# Tuning a minibinder against a DUF6506 family protein

The target is a DUF6506 family protein from Oscillospiraceae.

Target sequence: MAKTCTWAFIFRSDGAHPDVDYTEMMHCGNRFLIYGTNTVEEGCEVAKRIVEEENCILIELCGGYGPDGAQKIIDAIGGKIPVGYVTYPESEIPKLSILQD

Starting binder: GLRSEAFEIEIRAREKGFSRRARRFLLLIAEALGAFLRRMDRLGAPDAESRELARKQAFRILDRHPDLFGRVDIEIERLN

This is the structural model for those sequences.
């Protein structure tokens, strides 16, 4: 039986709930999980569960986490797997401000 | 050949009037799809199938949000 690599994307958005803002894609022997959460703390809870129970081997985070938020995820999982987050070139950051309230 | 990591994920409102919060949510979905597509591209997965799966699965999340349901188009292009 071929091994399945499980990895995930976790994002934080006001009003997101991981029990419903969730989907799973299975493609080419890879299982990709997407979770939305309302808070970084909920993201930590999801991260712990998927590492411990789903054999997740990599987590990527939305850009809103930044280095401080990513460190919280890393700490929550005991540093067991790599954690990354989306970044943008500095020249692009002003363009994102049109999405801010 | 060298694989491009460049994908363009365009999420369009079918009408104007999305709040900034809704637009941020759509950006986060685009970021998630980009992460998936970059991973599939590195693994050599069939590009058209990867893009169609990503598009379909995004709608499974978006359909949960009444303020977005039926109001969004998603196009994904490989920028090669």
């Amino acid at each position: 039986m071929a091994k399945t690599c499980t990895w995930a994307f976790i994002f934080r958005s006001d009003g997101a709930h991981p029990d419903v803002d969730y989907t799973e894609m299975m493609h080419c022997g890879n299982r990709f999980l997407i979770y939305g959460t309302n808070t970084v703390e909920e993201g930590c809870e999801v991260a712990k569960r998927i590492v411990e129970e789903e054999n997740c081997i990599l987590i990527e985070l939305c850009g809103g986490y930044g280095p401080d938020g990513a460190q919280k995820i890393i700490d929550a999982i005991g540093g067991k797997i790599p954690v990354g987050y989306v970044t943008y070139p500095e020249s692009e950051i002003p363009k994102l401000s049109i999405l801010q309230d | 050949g060298l694989r491009s990591e460049a994908f363009e994920i365009e999420i369009r409102a079918r009408e104007k009037g999305f709040s900034r919060r809704a637009r941020r949510f759509l950006l986060l979905i685009a970021e998630a799809l980009g992460a998936f597509l970059r991973r599939m591209d590195r693994l050599g997965a069939p590009d058209a199938e990867s893009r169609e799966l990503a598009r379909k699965q995004a709608f499974r999340i978006l359909d949960r949000h009444p303020d977005l349901f039926g109001r969004v188009d998603i196009e994904i292009e490989r920028l090669n």

All structures and binding effects here are a prediction model's presumably sensible guesses, and none was measured.

## Round 1: E8→R

E8→R, in the binder's first strand, was predicted to be helpful, and this design became the current lead. Neither glutamate nor arginine made steady contact with the target, so the interface did not explain the gain.

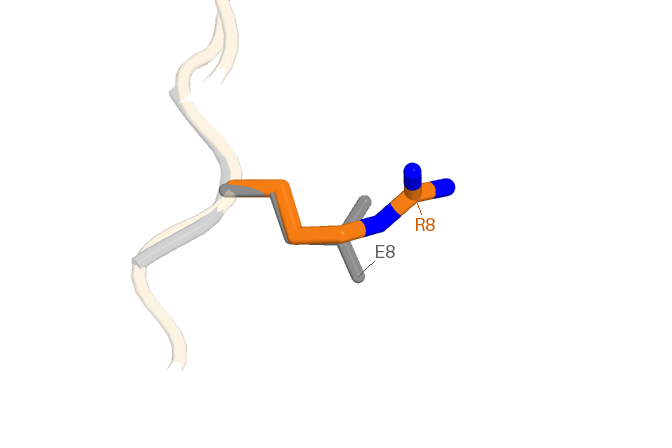
E8→R with the old side chain in gray and the new in orange; target residues, blue in the close-ups, are too distant to appear. In every panel, a dashed line is a polar contact in that particular model; a bond that most other predictions lack is treated as absent in the text.

## Round 2: R24→D and A54→Q

Combining R24→D in helix 1 with A54→Q in helix 2 left the binder far less likely to bind, by the model. R24 had sat near the target's like-charged R12, and A54 had only grazed target M25. An aspartate might seem a good match for R12, but the model could no longer place the binder reliably, leaving no contacts to interpret.

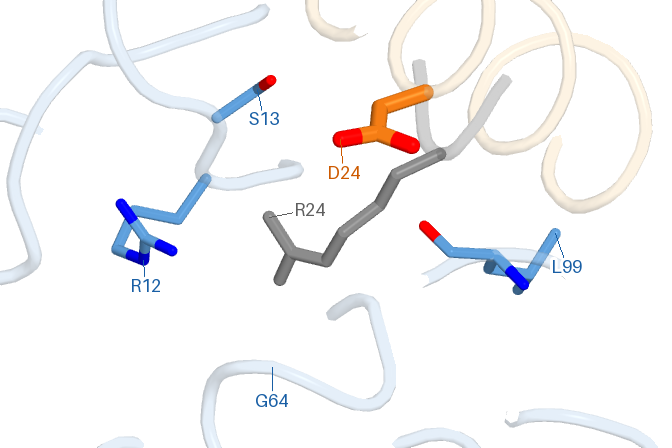
R24→D, shown with target R12, S13, G64 and L99.

## Round 3: A35→V and F36→Y

A35→V and F36→Y, neighbors in helix 1, gave what was expected to be a stronger binder, which took over as the current lead. A35 had rested on target F9 and F32, and the larger valine also reached W7 and E60. Y36 kept the phenylalanine's contacts with target M25 and F32 but gave up H27. Fuller packing against this aromatic patch was a plausible cause, though the pair could not show which change mattered.

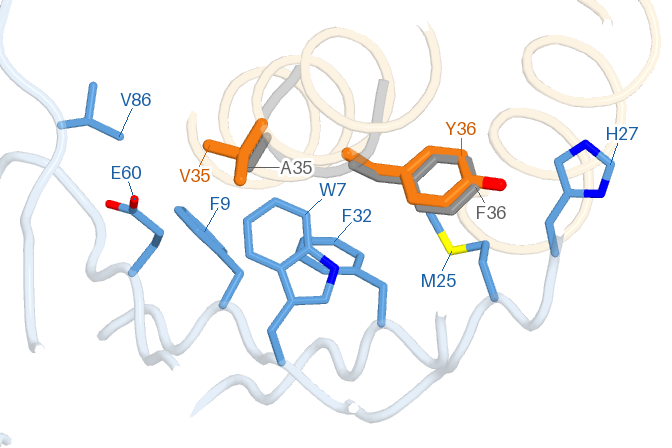
A35→V and F36→Y among target W7, F9, M25, H27, F32 and E60.

## Round 4: E31→Q

E31→Q in helix 1 was predicted to be harmless but no improvement, and was not kept. The glutamate had packed against target F9, V86 and Y88, with hydrogen bonds to Y88 and the G63 backbone. Glutamine retained only the V86 contact and the Y88 hydrogen bond. The negative charge appeared dispensable.

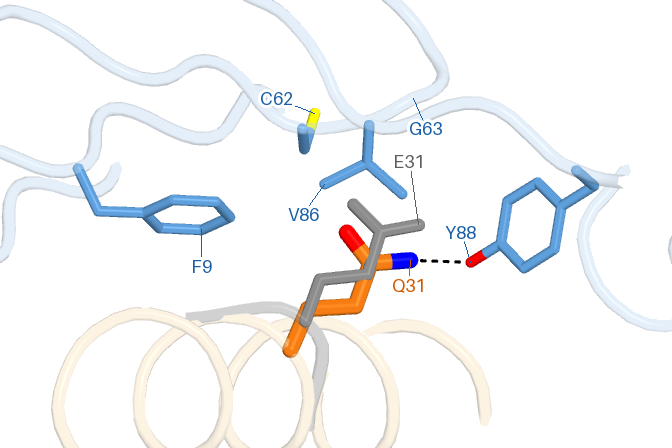
E31→Q beside target F9, G63, V86 and Y88.

## Round 5: L53→N

By the score, L53→N in helix 2 was far inferior to the current lead. Leucine had lain against target M25 and H27, whereas asparagine only brushed M25 and M26. Binder Q57 also lost its backbone hydrogen bond to target T23. A shorter, polar side chain probably could not replace the hydrophobic cover over the methionine.

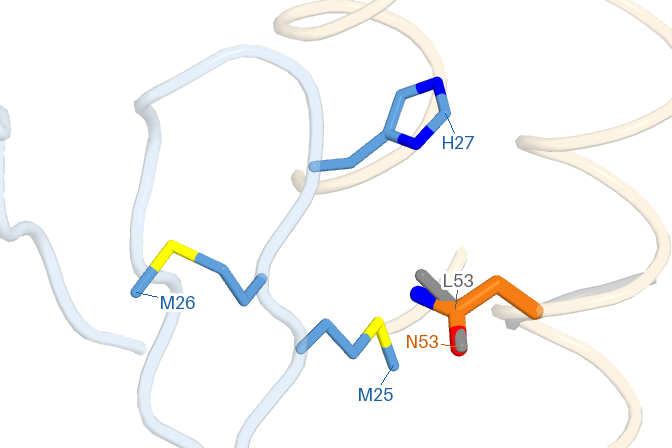
L53→N next to target M25, M26 and H27.

## Round 6: F25→W and H65→R

F25→W in helix 1, together with H65→R in the loop after helix 2, was predicted to be harmful. F25 had touched target F11 and D21; tryptophan added A16 and S13, hydrogen bonding to the latter. R65 turned the histidine's hydrogen bond with target D21 into a salt bridge. However, binder L28 came away from target S13, and binder Q57 loosened on target T23. The local gains may have cost the fit elsewhere.

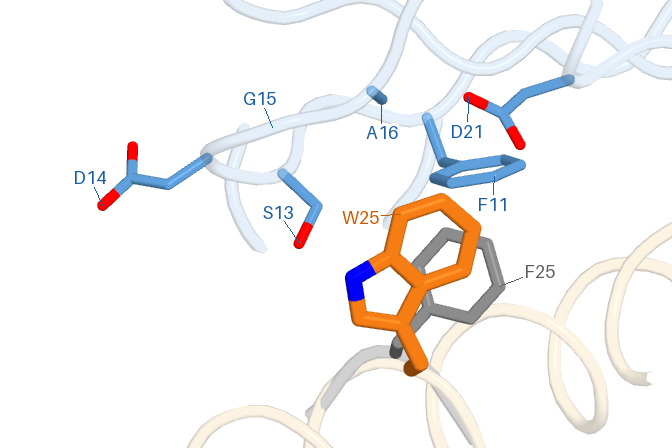
F25→W with target F11, S13, A16 and D21.

## Round 7: F25→W and V35→A

With F25→W and V35→A, the design was expected to be a much weaker binder. W25 again reached target A16 and hydrogen bonded to S13, and the same L28 and Q57 contacts disappeared from the binder. Alanine kept only target F32, giving up the valine's W7, F9 and E60. Either added bulk at 25 or thinner packing at 35 could have been responsible.

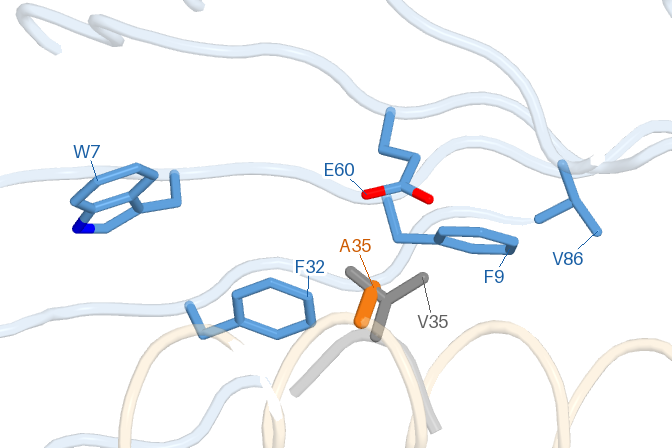
V35→A facing target W7, F9, F32 and E60.

## Round 8: L43→S and Q57→L

The model judged the binder much less likely to bind after L43→S in helix 1 and Q57→L in helix 2. Serine made a hydrogen bond to target N30, which leucine had hardly reached. Q57 had lain along target T23, E24 and M25, hydrogen bonding to T23 and the E24 backbone. L57 lost those bonds and settled against M25, F32 and I34. Losing that polar anchor may have contributed.

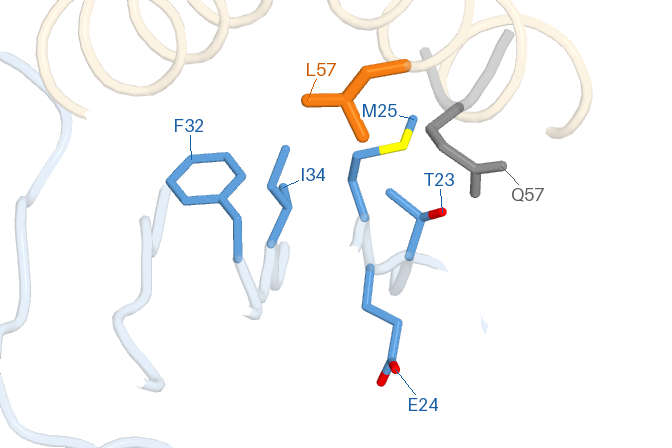
Q57→L with target T23, E24, M25, F32 and I34.

## Round 9: A54→I and I61→L

A54→I and I61→L, both in helix 2, were predicted to be very harmful. I54 packed against target M25 and F32, where alanine had made little contact. L61 kept the isoleucine's contacts with target Y22, T23 and I34 but lost D21. Binder I29 also left target F11, and binder Q57 lost its backbone bond to target T23. The new shapes may have shifted the helices.

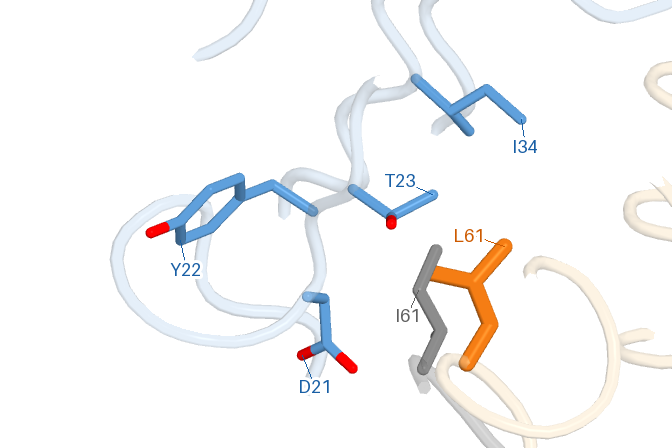
I61→L against target D21, Y22, T23 and I34.

## Round 10: F25→N and A54→E

The design carrying F25→N and A54→E came out far inferior by the score. No dependable binding arrangement emerged, so any explanation was speculative. Asparagine removed the ring that had rested on target F11 and D21, while glutamate put a charge at a position next to hydrophobic target M25.

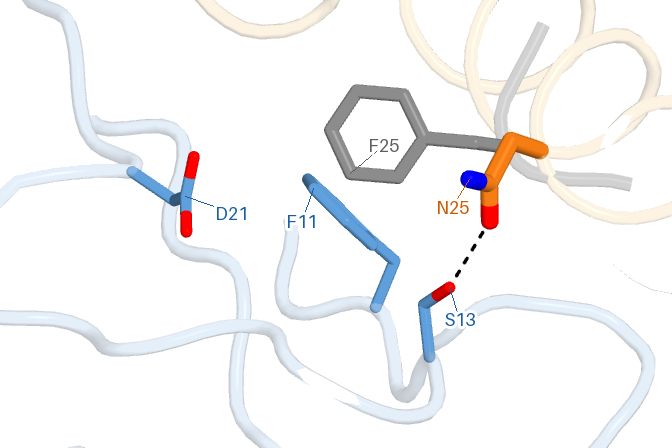
F25→N near target F11, S13 and D21.

## Round 11: F25→W

F25→W on its own was expected to make a far weaker binder. Tryptophan kept target F11 and D21 and added A16, but binder L28, I29 and V35 lost target S13, F11 and W7, respectively. The bigger ring seemed to unseat its own helix. This change could account for round 7, and the milder loss in round 6 hinted that R65 had partly compensated.

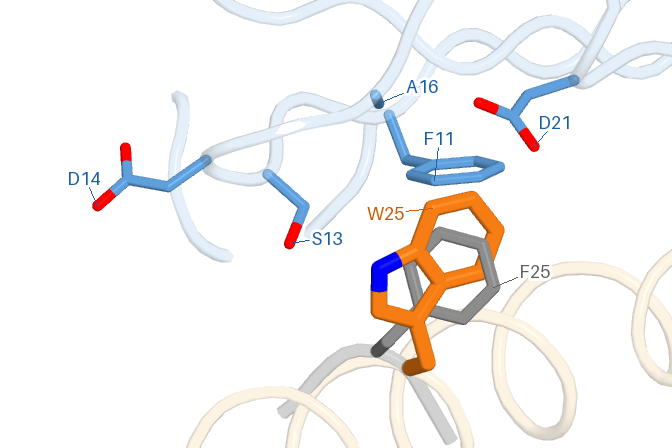
F25→W with target F11, S13, D14, A16 and D21.

## Round 12: L2→Y and A45→V

Two loop changes, L2→Y and A45→V, made the design more likely to bind, by the model, and it became the current lead. L2 had scarcely reached target E92, while tyrosine packed against target Y88. Valine kept the alanine's contact with target C28. Binder R64 gained hydrogen bonds to the target backbone at V20 and Y22, although binder S50 lost its bond to target H27. The new aromatic contact may have helped, but neither change was tested alone.

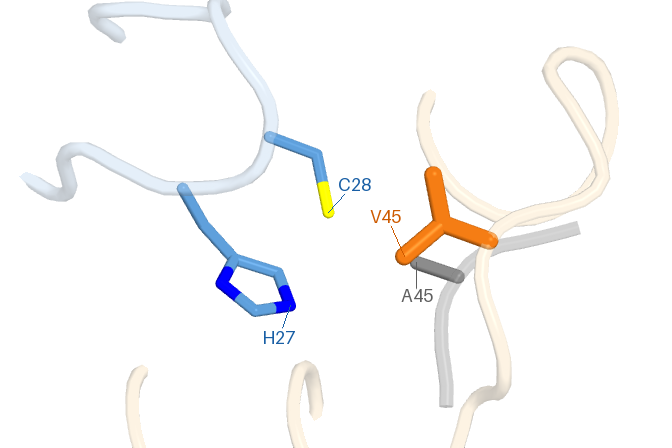
A45→V beside target H27 and C28.

## Round 13: F25→W

On the updated lead, F25→W was predicted to be strongly harmful. Tryptophan added target A16 to the phenylalanine's F11 and D21, but binder I29 slipped off target F11 and binder A32 off target I34. New contacts between the binder and target H27 and C62 evidently did not make up for the poorer fit.

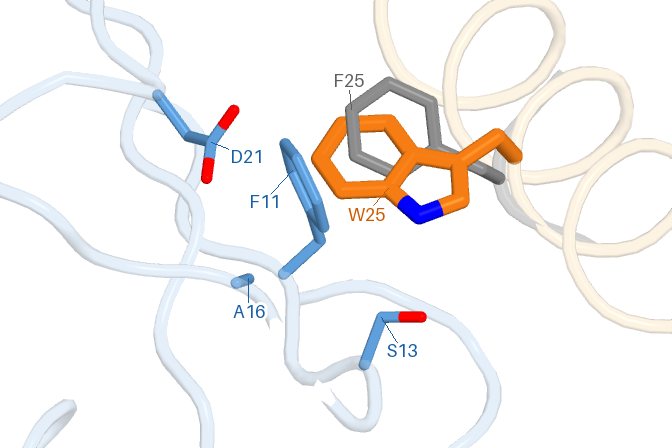
F25→W among target F11, S13, A16 and D21.

## Round 14: F25→W and L53→N

Pairing F25→W with L53→N gave a far inferior design by the score. W25 touched only target F11 and D21, as phenylalanine had, and binder I29 again lost target F11. N53 gave up the leucine's packing on target M25 and merely skimmed H27. Each change had been unfavorable alone, and neither rescued the other.

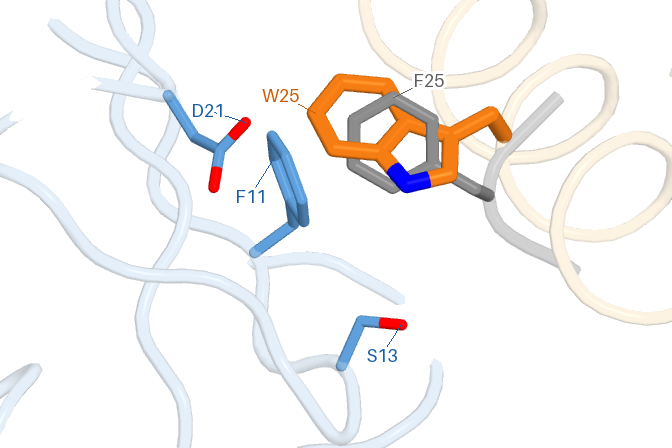
F25→W with target F11, S13 and D21.

## Round 15: Q57→L

Q57→L alone left the design less likely to bind, by the model. Leucine packed against target M25 and I34 but lost the glutamine's contact with E24 and its hydrogen bonds to T23. This stretch of target strand apparently preferred a polar partner. The drop was smaller than in round 8, which had included L43→S and used an earlier lead.

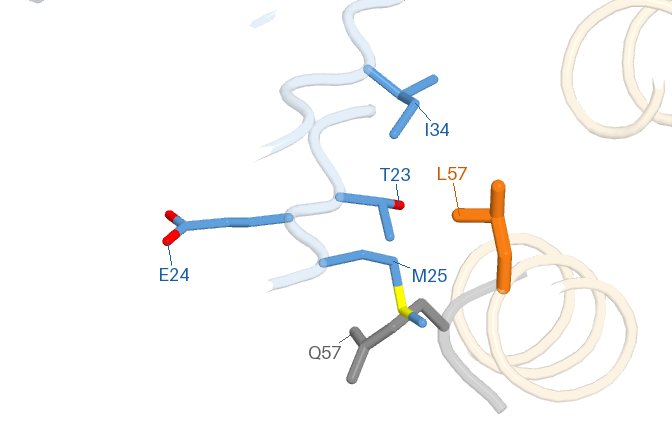
Q57→L alongside target T23, E24, M25 and I34.

## Round 16: R24→E

A weaker binder was expected from R24→E. In the current lead, R24 packed against target I98 and L99 and hydrogen bonded to the backbone at R12, I98 and L99. Glutamate made only glancing contacts with target R12, S13, D14 and L99. Arginine's reach and ability to donate hydrogen bonds probably outweighed repulsion from R12, which also fitted round 2.

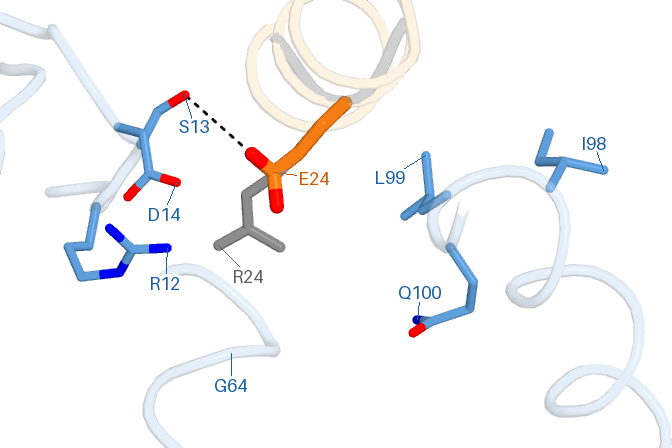
R24→E with target R12, S13, D14, I98 and L99.

## Round 17: V35→A

Reverting with V35→A was predicted to be essentially harmless, and the current lead stayed unchanged. Alanine held on to target F9 but lost the valine's contacts with W7, F32 and E60. That extra packing seemed to matter little here, suggesting that F36→Y may have supplied the gain in round 3, though the background had since changed.

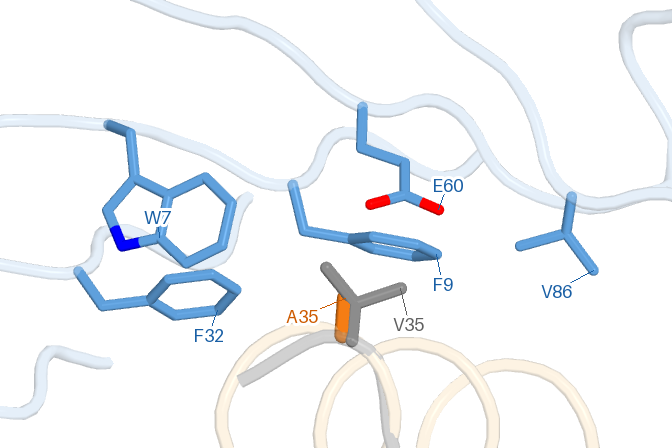
V35→A with target W7, F9, F32 and E60.

## What the predictions favor

The best design came from round 12 and carried L2→Y, E8→R, A35→V, F36→Y and A45→V. It was expected to be a much stronger binder than the starting design, with a confidently modelled interface.

Final binder: GYRSEAFRIEIRAREKGFSRRARRFLLLIAEALGVYLRRMDRLGVPDAESRELARKQAFRILDRHPDLFGRVDIEIERLN

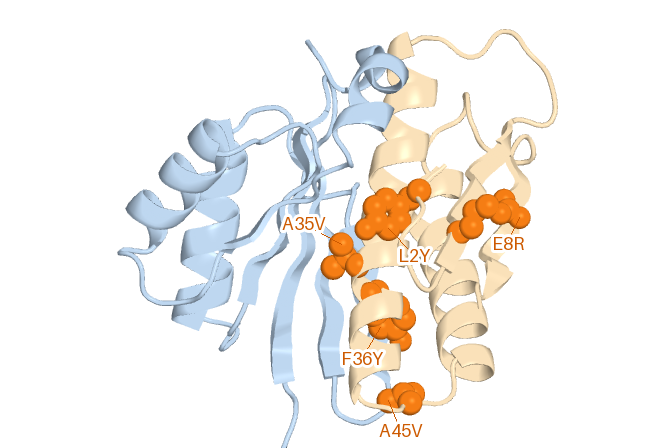
The final complex, with the target in pale blue, the binder in pale orange and side chains that differ from the start as orange spheres.

The predictions favor hydrophobic cover over the target's strands, especially F9, F11, M25 and F32. On the binder, phenylalanine suited position 25 against target F11, and leucine suited position 53 against target M25 and H27. Binder L28, I29, A32, Y36 and I61 supplied further packing, although their individual contributions were not isolated. Position 35 accepted alanine or valine.

Around that core, the model favored hydrogen bonding side chains: binder R24 for the target backbone at R12, I98 and L99, and binder Q57 for target T23. Glutamate or glutamine served at binder position 31, facing target Y88. Binder Y2 and V45 were favored as a pair, and R8 helped for no visible reason.

The predictions argue against tryptophan at binder position 25, asparagine at 53, leucine at 57 and an acidic residue at 24. Replacing binder A54 with anything larger also deserves caution, though such changes were only tried in pairs. Extra contacts at one position often came with losses elsewhere, so the fit of both helices deserves checking after any change.